The starting design is a nanobody whose three binding loops, CDR1, CDR2 and CDR3, rest against helices and a loop of a gene transfer agent family protein from Emcibacter. All structures and binding changes described here are a computer model's predictions, not laboratory observations.

The target's sequence: MRGREVRLTLDGRERLCVPSFRAIIEIEERLGGLVGLASRAADGDIGLREVSVILWATMDERPVFEDLGQMVLSAGLVNVMAAVRDLLAICLTGGGEPVLPGKS

The starting nanobody: QVQLQESGGGLVQAGGSLRLSCAASGSSFSFYQFDWDRQAPGKQRELVATILSNGRTNYADSVKGRFTISRDNAKNTVYLQMNSLKPEDTAVYYCNAKDEADLSGSESYWGQGTQVTVSS

Backbone model:
């Protein structure tokens, strides 16, 4: 799990998300700072808008934003959340394992 | 956040062609939807063409088949190719940028416009 990309299935297709520097800036401009956002995501305290912005900003083949939102709804917000948390973790750690007390 | 500058307008005879450009500076071009609007003297501004961040396009019925909107994300530029121009196409043409993810409120950015005059 050391890659700088996350894959998930939306609308029957595998989608590739890469949290580039530009993508991160676009996320922060819309949703606020990454550390706070990642904390909220870890607590399950983010909704469809946050999930959709994060996926949309990082996606290599970007659908229209509203269509992406519908794809997330169809897949189920809970089912997409692991990919979102992985993306935020990559943004915070540079793709490495977190430096935490004990096992990460 | 986005600054827009149109160019390419001018005087052209009916049946002629022009290509308008909209150069964008500032924030991330590739995340924005762009519109071309036009306003003739004494008339309301009207939407001419739209290009979404993924390249999907829409056109007003009055220009379908004659105008083509395109974008070049590498050059941060939107184009409007105008063919088979008619005197009724005479207007100031404006470029407009909108953040596709801003569903709760509309932030939009306008250029200063470029004059297109089609003589008969």
């Amino acid at each position: 799990m050391r890659g700088r990309e996350v894959r998930l299935t939306l609308d029957g297709r595998e989608r590739l998300c890469v949290p580039s520097f530009r993508a991160i800036i676009e996320i922060e401009e819309r949703l606020g700072g990454l550390v706070g956002l990642a904390s909220r995501a870890a607590d399950g305290d983010i909704g469809l808008r946050e999930v959709s912005v994060i996926l949309w900003a990082t996606m290599d083949e970007r659908p229209v934003f509203e269509d992406l939102g519908q794809m997330v709804l169809s897949a189920g917000l809970v089912n997409v959340m692991a990919a979102v948390r992985d993306l935020l973790a990559i943004c915070l750690t540079g793709g490495g394992e977190p430096v935490l007390p004990g096992k990460s | 956040q986005v600054q827009l500058q149109e160019s390419g307008g001018g005087l052209v005879q009916a049946g002629g062609s022009l290509r308008l450009s909209c150069a964008a500076s500032g924030s991330s071009f590739s995340f924005y939807q762009f519109d071309w609007d036009r306003q003739a003297p004494g008339k309301q501004r009207e939407l001419v063409a739209t290009i979404l961040s993924n390249g999907r396009t829409n056109y007003a019925d009055s220009v379908k088949g004659r105008f083509t909107i395109s974008r070049d994300n590498a050059k941060n530029t939107v184009y409007l190719q105008m063919n088979s121009l008619k005197p009724e196409d005479t207007a100031v043409y404006y470029c407009n940028a909108k953040d596709e993810a801003d569903l709760s409120g509309s932030e939009s950015y306008w250029g200063q416009g470029t004059q297109v005059t089609v003589s008969s």

Residues are numbered sequentially along each chain, not by an antibody scheme. In CDR1, Phe31 lies against the target's Trp56 and its neighbours, while Ser28 hydrogen-bonds to target Glu26. In CDR2, Leu52 meets target Val64 and Arg56 forms a salt bridge with target Asp67. CDR3 covers the target's Trp56 and Phe65 and pairs its own Asp99 with target Arg30.

## Step 1: F31L

The binder's Phe31 touches target Glu26, Trp56, Ala57 and Arg62. What happens with leucine in its place?

The modelled interaction gets weaker, and no reliable pose emerges. Leucine is also hydrophobic, but probably cannot cover the same surface as a broad, flat ring. Phe31 stays.

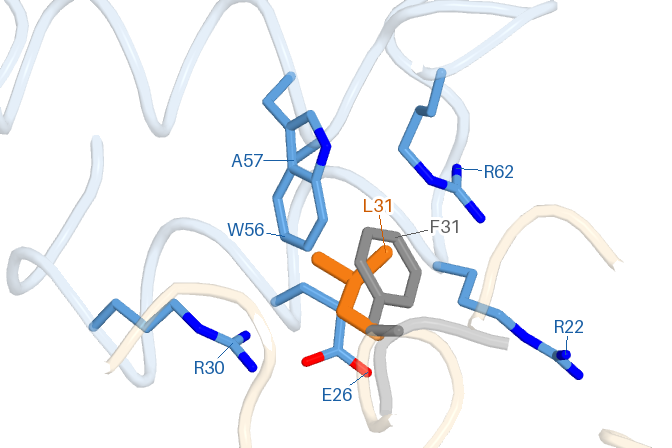
F31L is shown with the old side chain gray, the new one orange, and target residues including Glu26, Trp56 and Arg62 blue. Throughout, dashed lines are the polar contacts of just the one model drawn; the text counts only contacts that most of the models share.

## Step 2: S53D

Ser53 in CDR2 only grazes target Trp56. How does aspartate fare here?

It is expected to hurt and is dropped. The model cannot place this variant with confidence, so no contacts explain the result, though partly burying a charge may be costly.

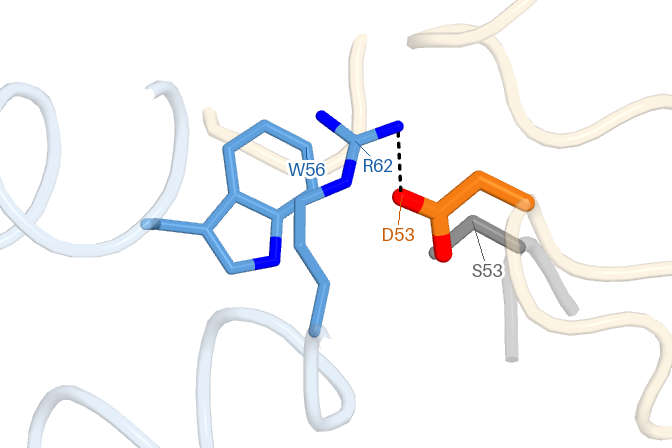
S53D appears beside target Trp56 and Arg62.

## Step 3: S30W and D99W

Ser30 in CDR1 hydrogen-bonds through its backbone to target Arg62, and Asp99 in CDR3 pairs with target Arg30. What if both become tryptophan?

By the model, this variant is more likely to bind, and it becomes the best design so far. Trp30 leans on target Arg22, while Trp99 lies against target Arg30 and Val53 and hydrogen-bonds to Glu26. Large rings stack well against arginine, which may explain the gain, though neither change is tested alone.

Elsewhere, the binder's Ser53 and Asn54 gain hydrogen bonds to target Arg62, and its Glu107 takes over the salt bridge to target Arg30. The binder's Leu52 and Arg56 lose their hold on target Val64 and Asp67.

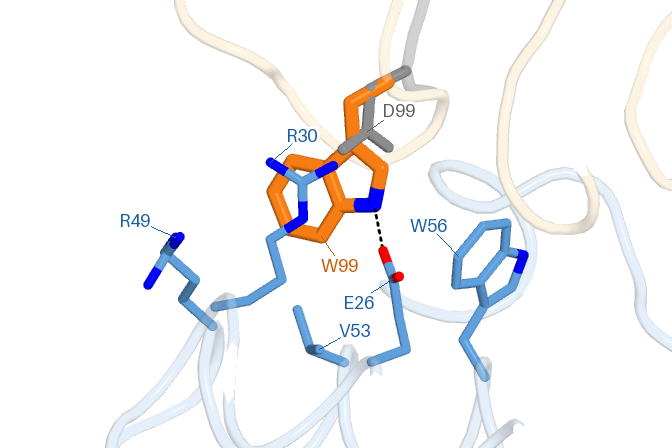
D99W is drawn among target Glu26, Arg30, Arg49, Val53 and Trp56.

## Step 4: A101S

Ala101 in CDR3 sits against target Trp56 and Phe65. What does serine's added hydroxyl do?

The variant is far inferior by the score and has no dependable pose. A polar group probably gives up water here without finding a partner between the aromatic rings. Alanine is retained.

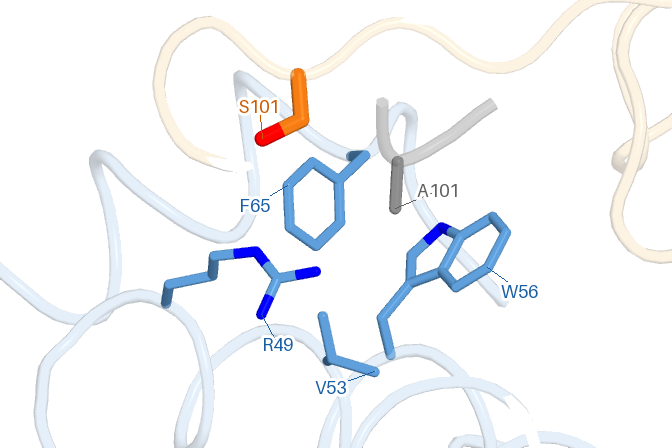
A101S is laid onto the earlier pose near target Val53, Trp56 and Phe65.

## Step 5: S28E and Y32V

In CDR1, Ser28 now hydrogen-bonds to target Glu26 and Glu29, and Tyr32 brushes target Arg30. How do glutamate and valine compare?

Together they are expected to hurt badly, so neither is kept. The pose is uncertain, but Glu28 may be repelled by the target's glutamates, and losing the tyrosine ring could also matter.

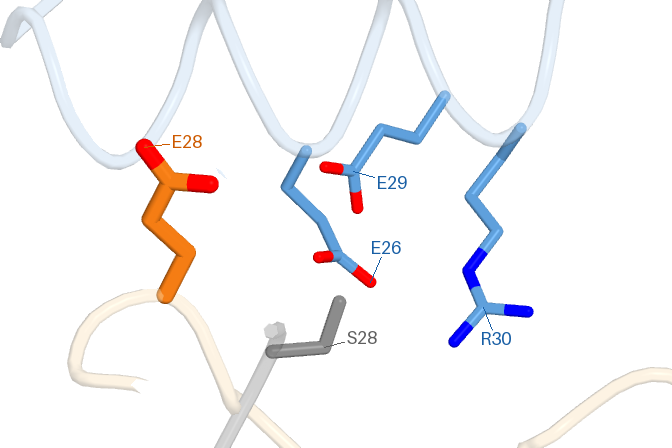
S28E is overlaid on the earlier pose with target Glu26, Glu29 and Arg30.

## Step 6: S28K and W30Q

The binder's Ser28 bonds to those same glutamates, and its Trp30 rests on target Arg22. What comes of lysine at 28 and glutamine at 30?

The modelled interaction gets much weaker, with no convincing placement, and the pair is discarded. Lysine's charge should suit its acidic neighbours, so its bulk or the missing tryptophan may be responsible.

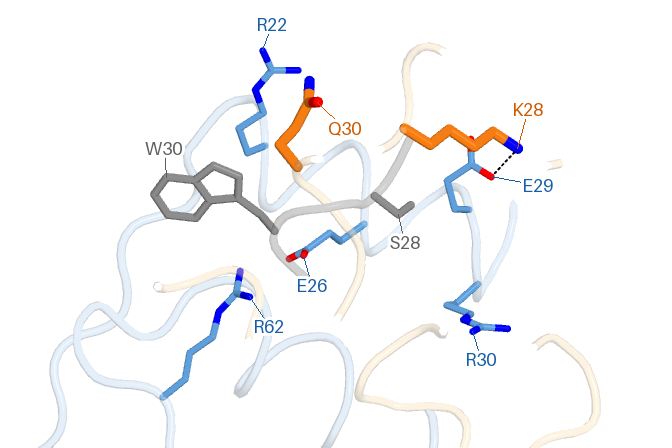
S28K and W30Q appear with target residues including Arg22, Glu26 and Glu29.

## Step 7: F31K

The binder's Phe31 now reaches target Arg22 as well as Glu26, Trp56, Ala57 and Arg62. What does lysine do in this spot?

The model finds the variant much less likely to bind and settles on no pose. Lysine could pair with target Glu26, but losing the ring and approaching two arginines probably outweigh that. Phe31 remains.

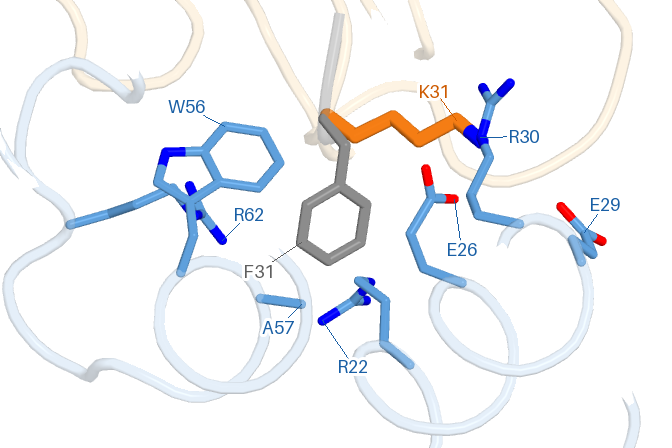
F31K is laid onto the earlier pose amid target residues including Arg22, Glu26, Trp56 and Arg62.

## Step 8: A101P

The binder's Ala101 touches target Trp56 and Phe65. What if it becomes proline?

The change is expected to help and joins the best design so far. Pro101 meets the same two residues. Its nonpolar ring probably fits well against their aromatic faces, and it may also stiffen CDR3 in a useful shape.

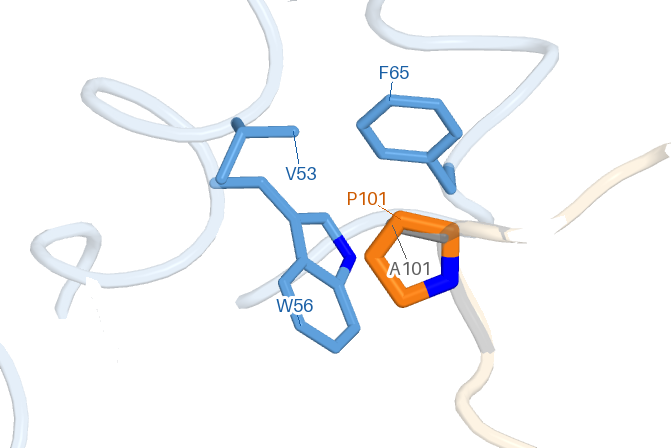
A101P is shown against target Val53, Trp56 and Phe65.

## Step 9: S28G

The binder's Ser28 hydrogen-bonds to target Glu26. What happens when glycine removes the side chain?

The modelled interaction is about the same, and serine stays. Gly28 makes only faint contact with target Glu26, suggesting that the hydrogen bond contributes little.

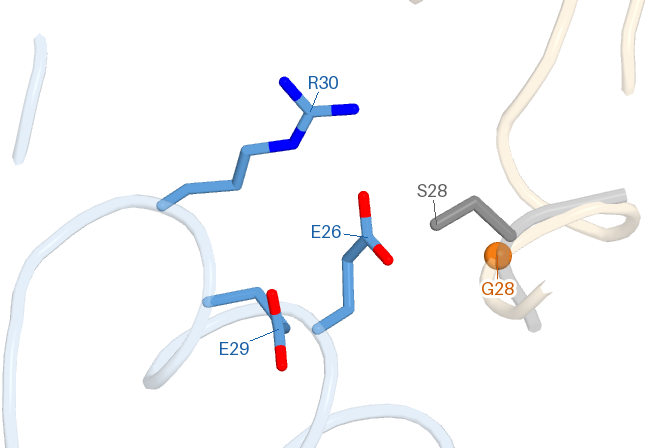
S28G appears next to target Glu26, Glu29 and Arg30.

## Step 10: S53N and E100D

Ser53 in CDR2 and Glu100 in CDR3 both lie against target Trp56. How do asparagine and aspartate do in their places?

By the score, the pair is far inferior and is left behind. No trustworthy pose results. Aspartate's shorter chain may offer the target's ring less surface, or asparagine may crowd it.

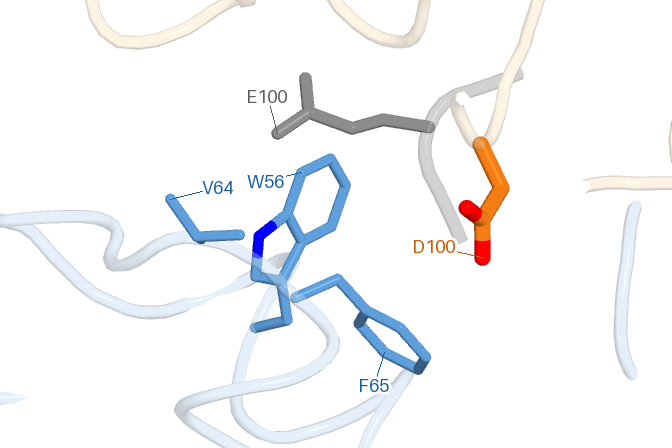
E100D is overlaid on the earlier pose beside target Trp56, Val64 and Phe65.

## Step 11: S28W and W99D

The binder's Ser28 and Trp99 both hydrogen-bond to target Glu26, and Trp99 also covers target Arg30 and Val53. What if 28 becomes tryptophan while 99 returns to aspartate?

Binding becomes far less likely, by the model, which cannot position the variant reliably. Lost packing at 99 and crowding at 28 are both plausible causes. Neither change is kept.

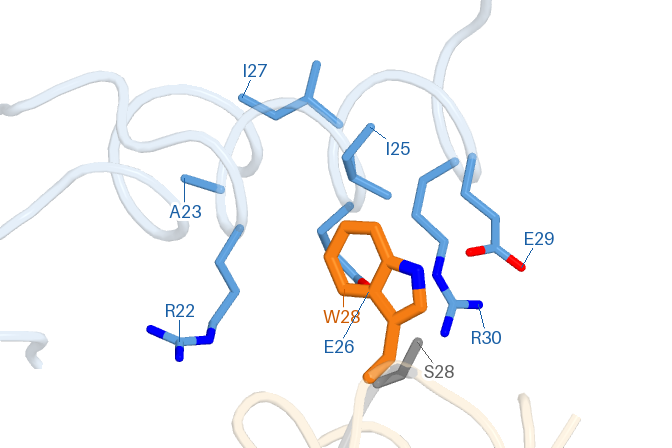
S28W is laid onto the earlier pose near target residues including Glu26, Glu29 and Arg30.

## Step 12: S28A and N54D

The binder's Ser28 bonds to target Glu26, and Asn54 in CDR2 to the backbone of target Arg62. What follows from alanine and aspartate here?

The pair is expected to hurt greatly and is set aside. Ala28 has no lasting contact, and Asp54 hardly reaches target Arg62. Since glycine is tolerated at 28, suspicion falls on aspartate, whose side chain cannot donate a hydrogen bond as asparagine's does, though this step cannot separate the two.

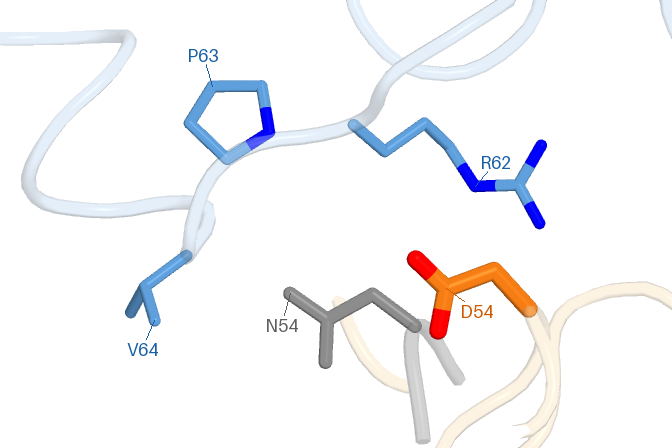
N54D is drawn with target Arg62, Pro63 and Val64.

## Step 13: E100V and P101L

In CDR3, Glu100 touches target Trp56, and Pro101 touches both Trp56 and Phe65. How does this patch take valine and leucine?

The modelled interaction weakens sharply, leaving no clear pose, and both changes are dropped. Hydrophobicity alone seems insufficient: these branched side chains may fit poorly or reshape the loop.

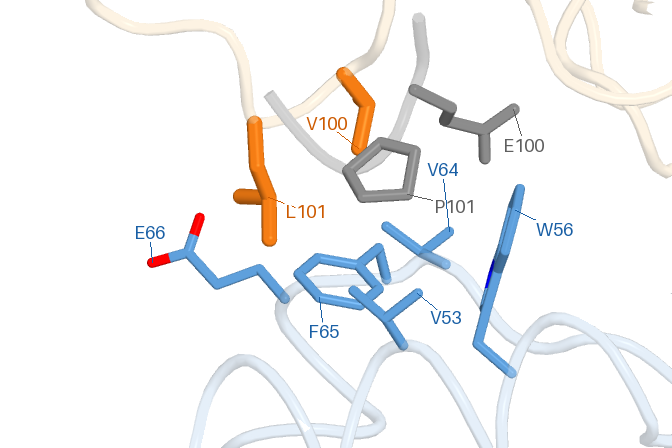
E100V and P101L are overlaid on the earlier pose by target residues including Trp56, Val64 and Phe65.

## Step 14: N54I

The binder's Asn54 hydrogen-bonds to the backbone of target Arg62. What is the effect of isoleucine?

It is inferior by the score, so asparagine stays. Ile54 rests against target Arg62, but that packing apparently does not repay the lost hydrogen bond.

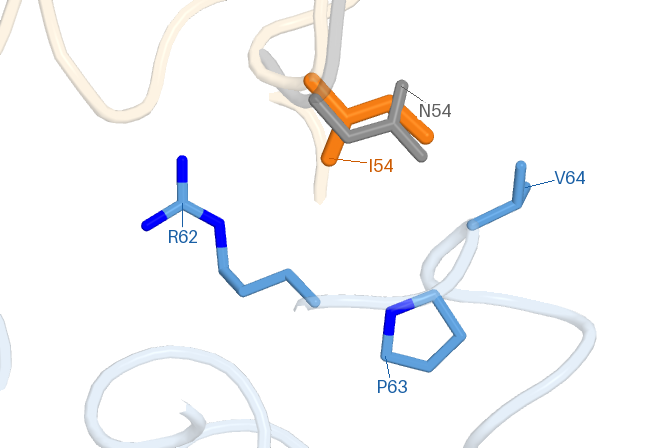
N54I is shown alongside target Arg62, Pro63 and Val64.

## Step 15: W30F and F31E

In CDR1, Trp30 leans on target Arg22, while Phe31 spans target Arg22, Ala23, Glu26, Trp56, Ala57 and Arg62. What if they become phenylalanine and glutamate?

The model rates binding much less likely, and neither is adopted. Phe30 still meets target Arg22 and adds a bond from its backbone to Arg62. Glu31, however, touches only target Glu26 and Trp56, bringing like charges together. The binder's Ser28 now presses on target Glu26, while its Trp99 loses the hydrogen bond there. Repulsion and lost packing at 31 seem the likelier causes.

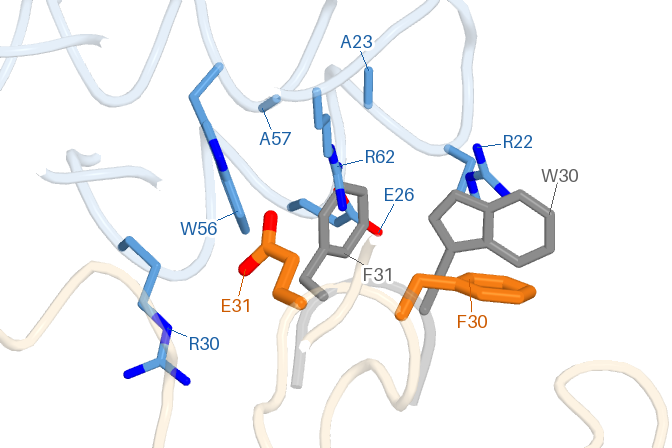
W30F and F31E appear among target residues including Arg22, Glu26, Trp56 and Arg62.

## Step 16: S53T

The binder's Ser53 lies against target Trp56. What does threonine's extra methyl group do?

The two are roughly level by the score, and serine is retained. Thr53 makes the same contact, suggesting that either small, neutral side chain fits.

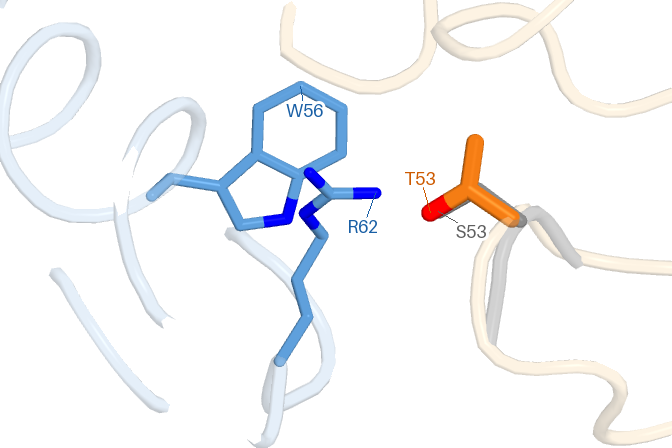
S53T is drawn beside target Trp56 and Arg62.

## Step 17: L52A

Leu52 in CDR2 now only skims target Val64. What happens when it is trimmed to alanine?

The modelled interaction gets stronger, and the change is kept. Ala52 itself still just skims target Val64. However, the binder's Arg56 now lies against Val64 and regains its salt bridge with target Asp67, and its Glu100 hydrogen-bonds to the backbone of target Phe65. Removing bulk probably lets these neighbours settle closer.

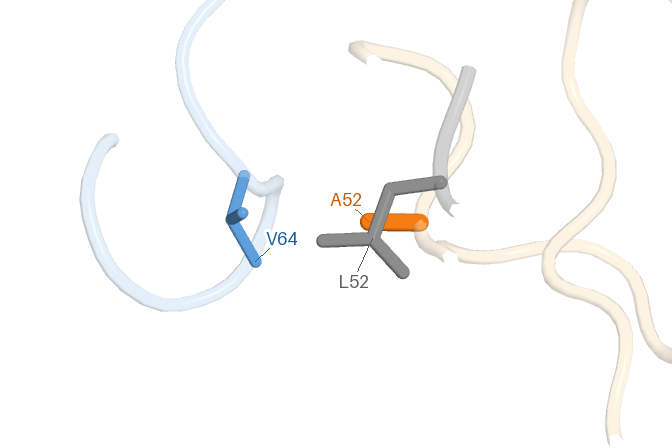
L52A is shown with target Val64.

## What this target wants

The best design overall carries S30W, L52A, D99W and A101P. It is far superior to the start by the score, and its interface is predicted with confidence.

Its sequence: QVQLQESGGGLVQAGGSLRLSCAASGSSFWFYQFDWDRQAPGKQRELVATIASNGRTNYADSVKGRFTISRDNAKNTVYLQMNSLKPEDTAVYYCNAKWEPDLSGSESYWGQGTQVTVSS

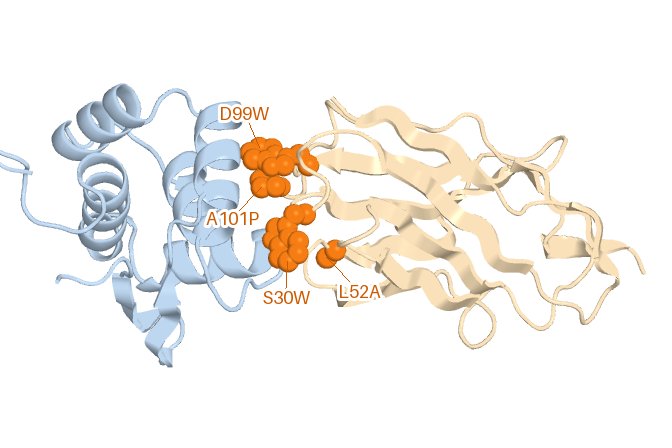
The final complex has the target in pale blue and the binder in pale orange, with side chains that differ from the start as orange spheres.

The predictions favor a core of rings: the binder's Phe31 against target Trp56 and its neighbours, and Pro101 against target Val53, Trp56 and Phe65. Tryptophans at 30 and 99, introduced together, extend this surface over target Arg22, Arg62 and Arg30.

Around that core, they favor Asn54 and Glu100 for bonding to the target's backbone, and a small residue at 52, which seems to let the binder's Arg56 reach target Asp67. The binder's Tyr32 adds a hydrogen bond to target Arg30. Serine or glycine suits position 28, and serine or threonine suits 53.

The model disfavors losing the ring at 31, aspartate at 53, isoleucine at 54 and serine at 101. Bulky residues at 28, aspartate at 54, replacements for Glu100 and leucine at 101 also look risky, though that evidence comes only from paired changes.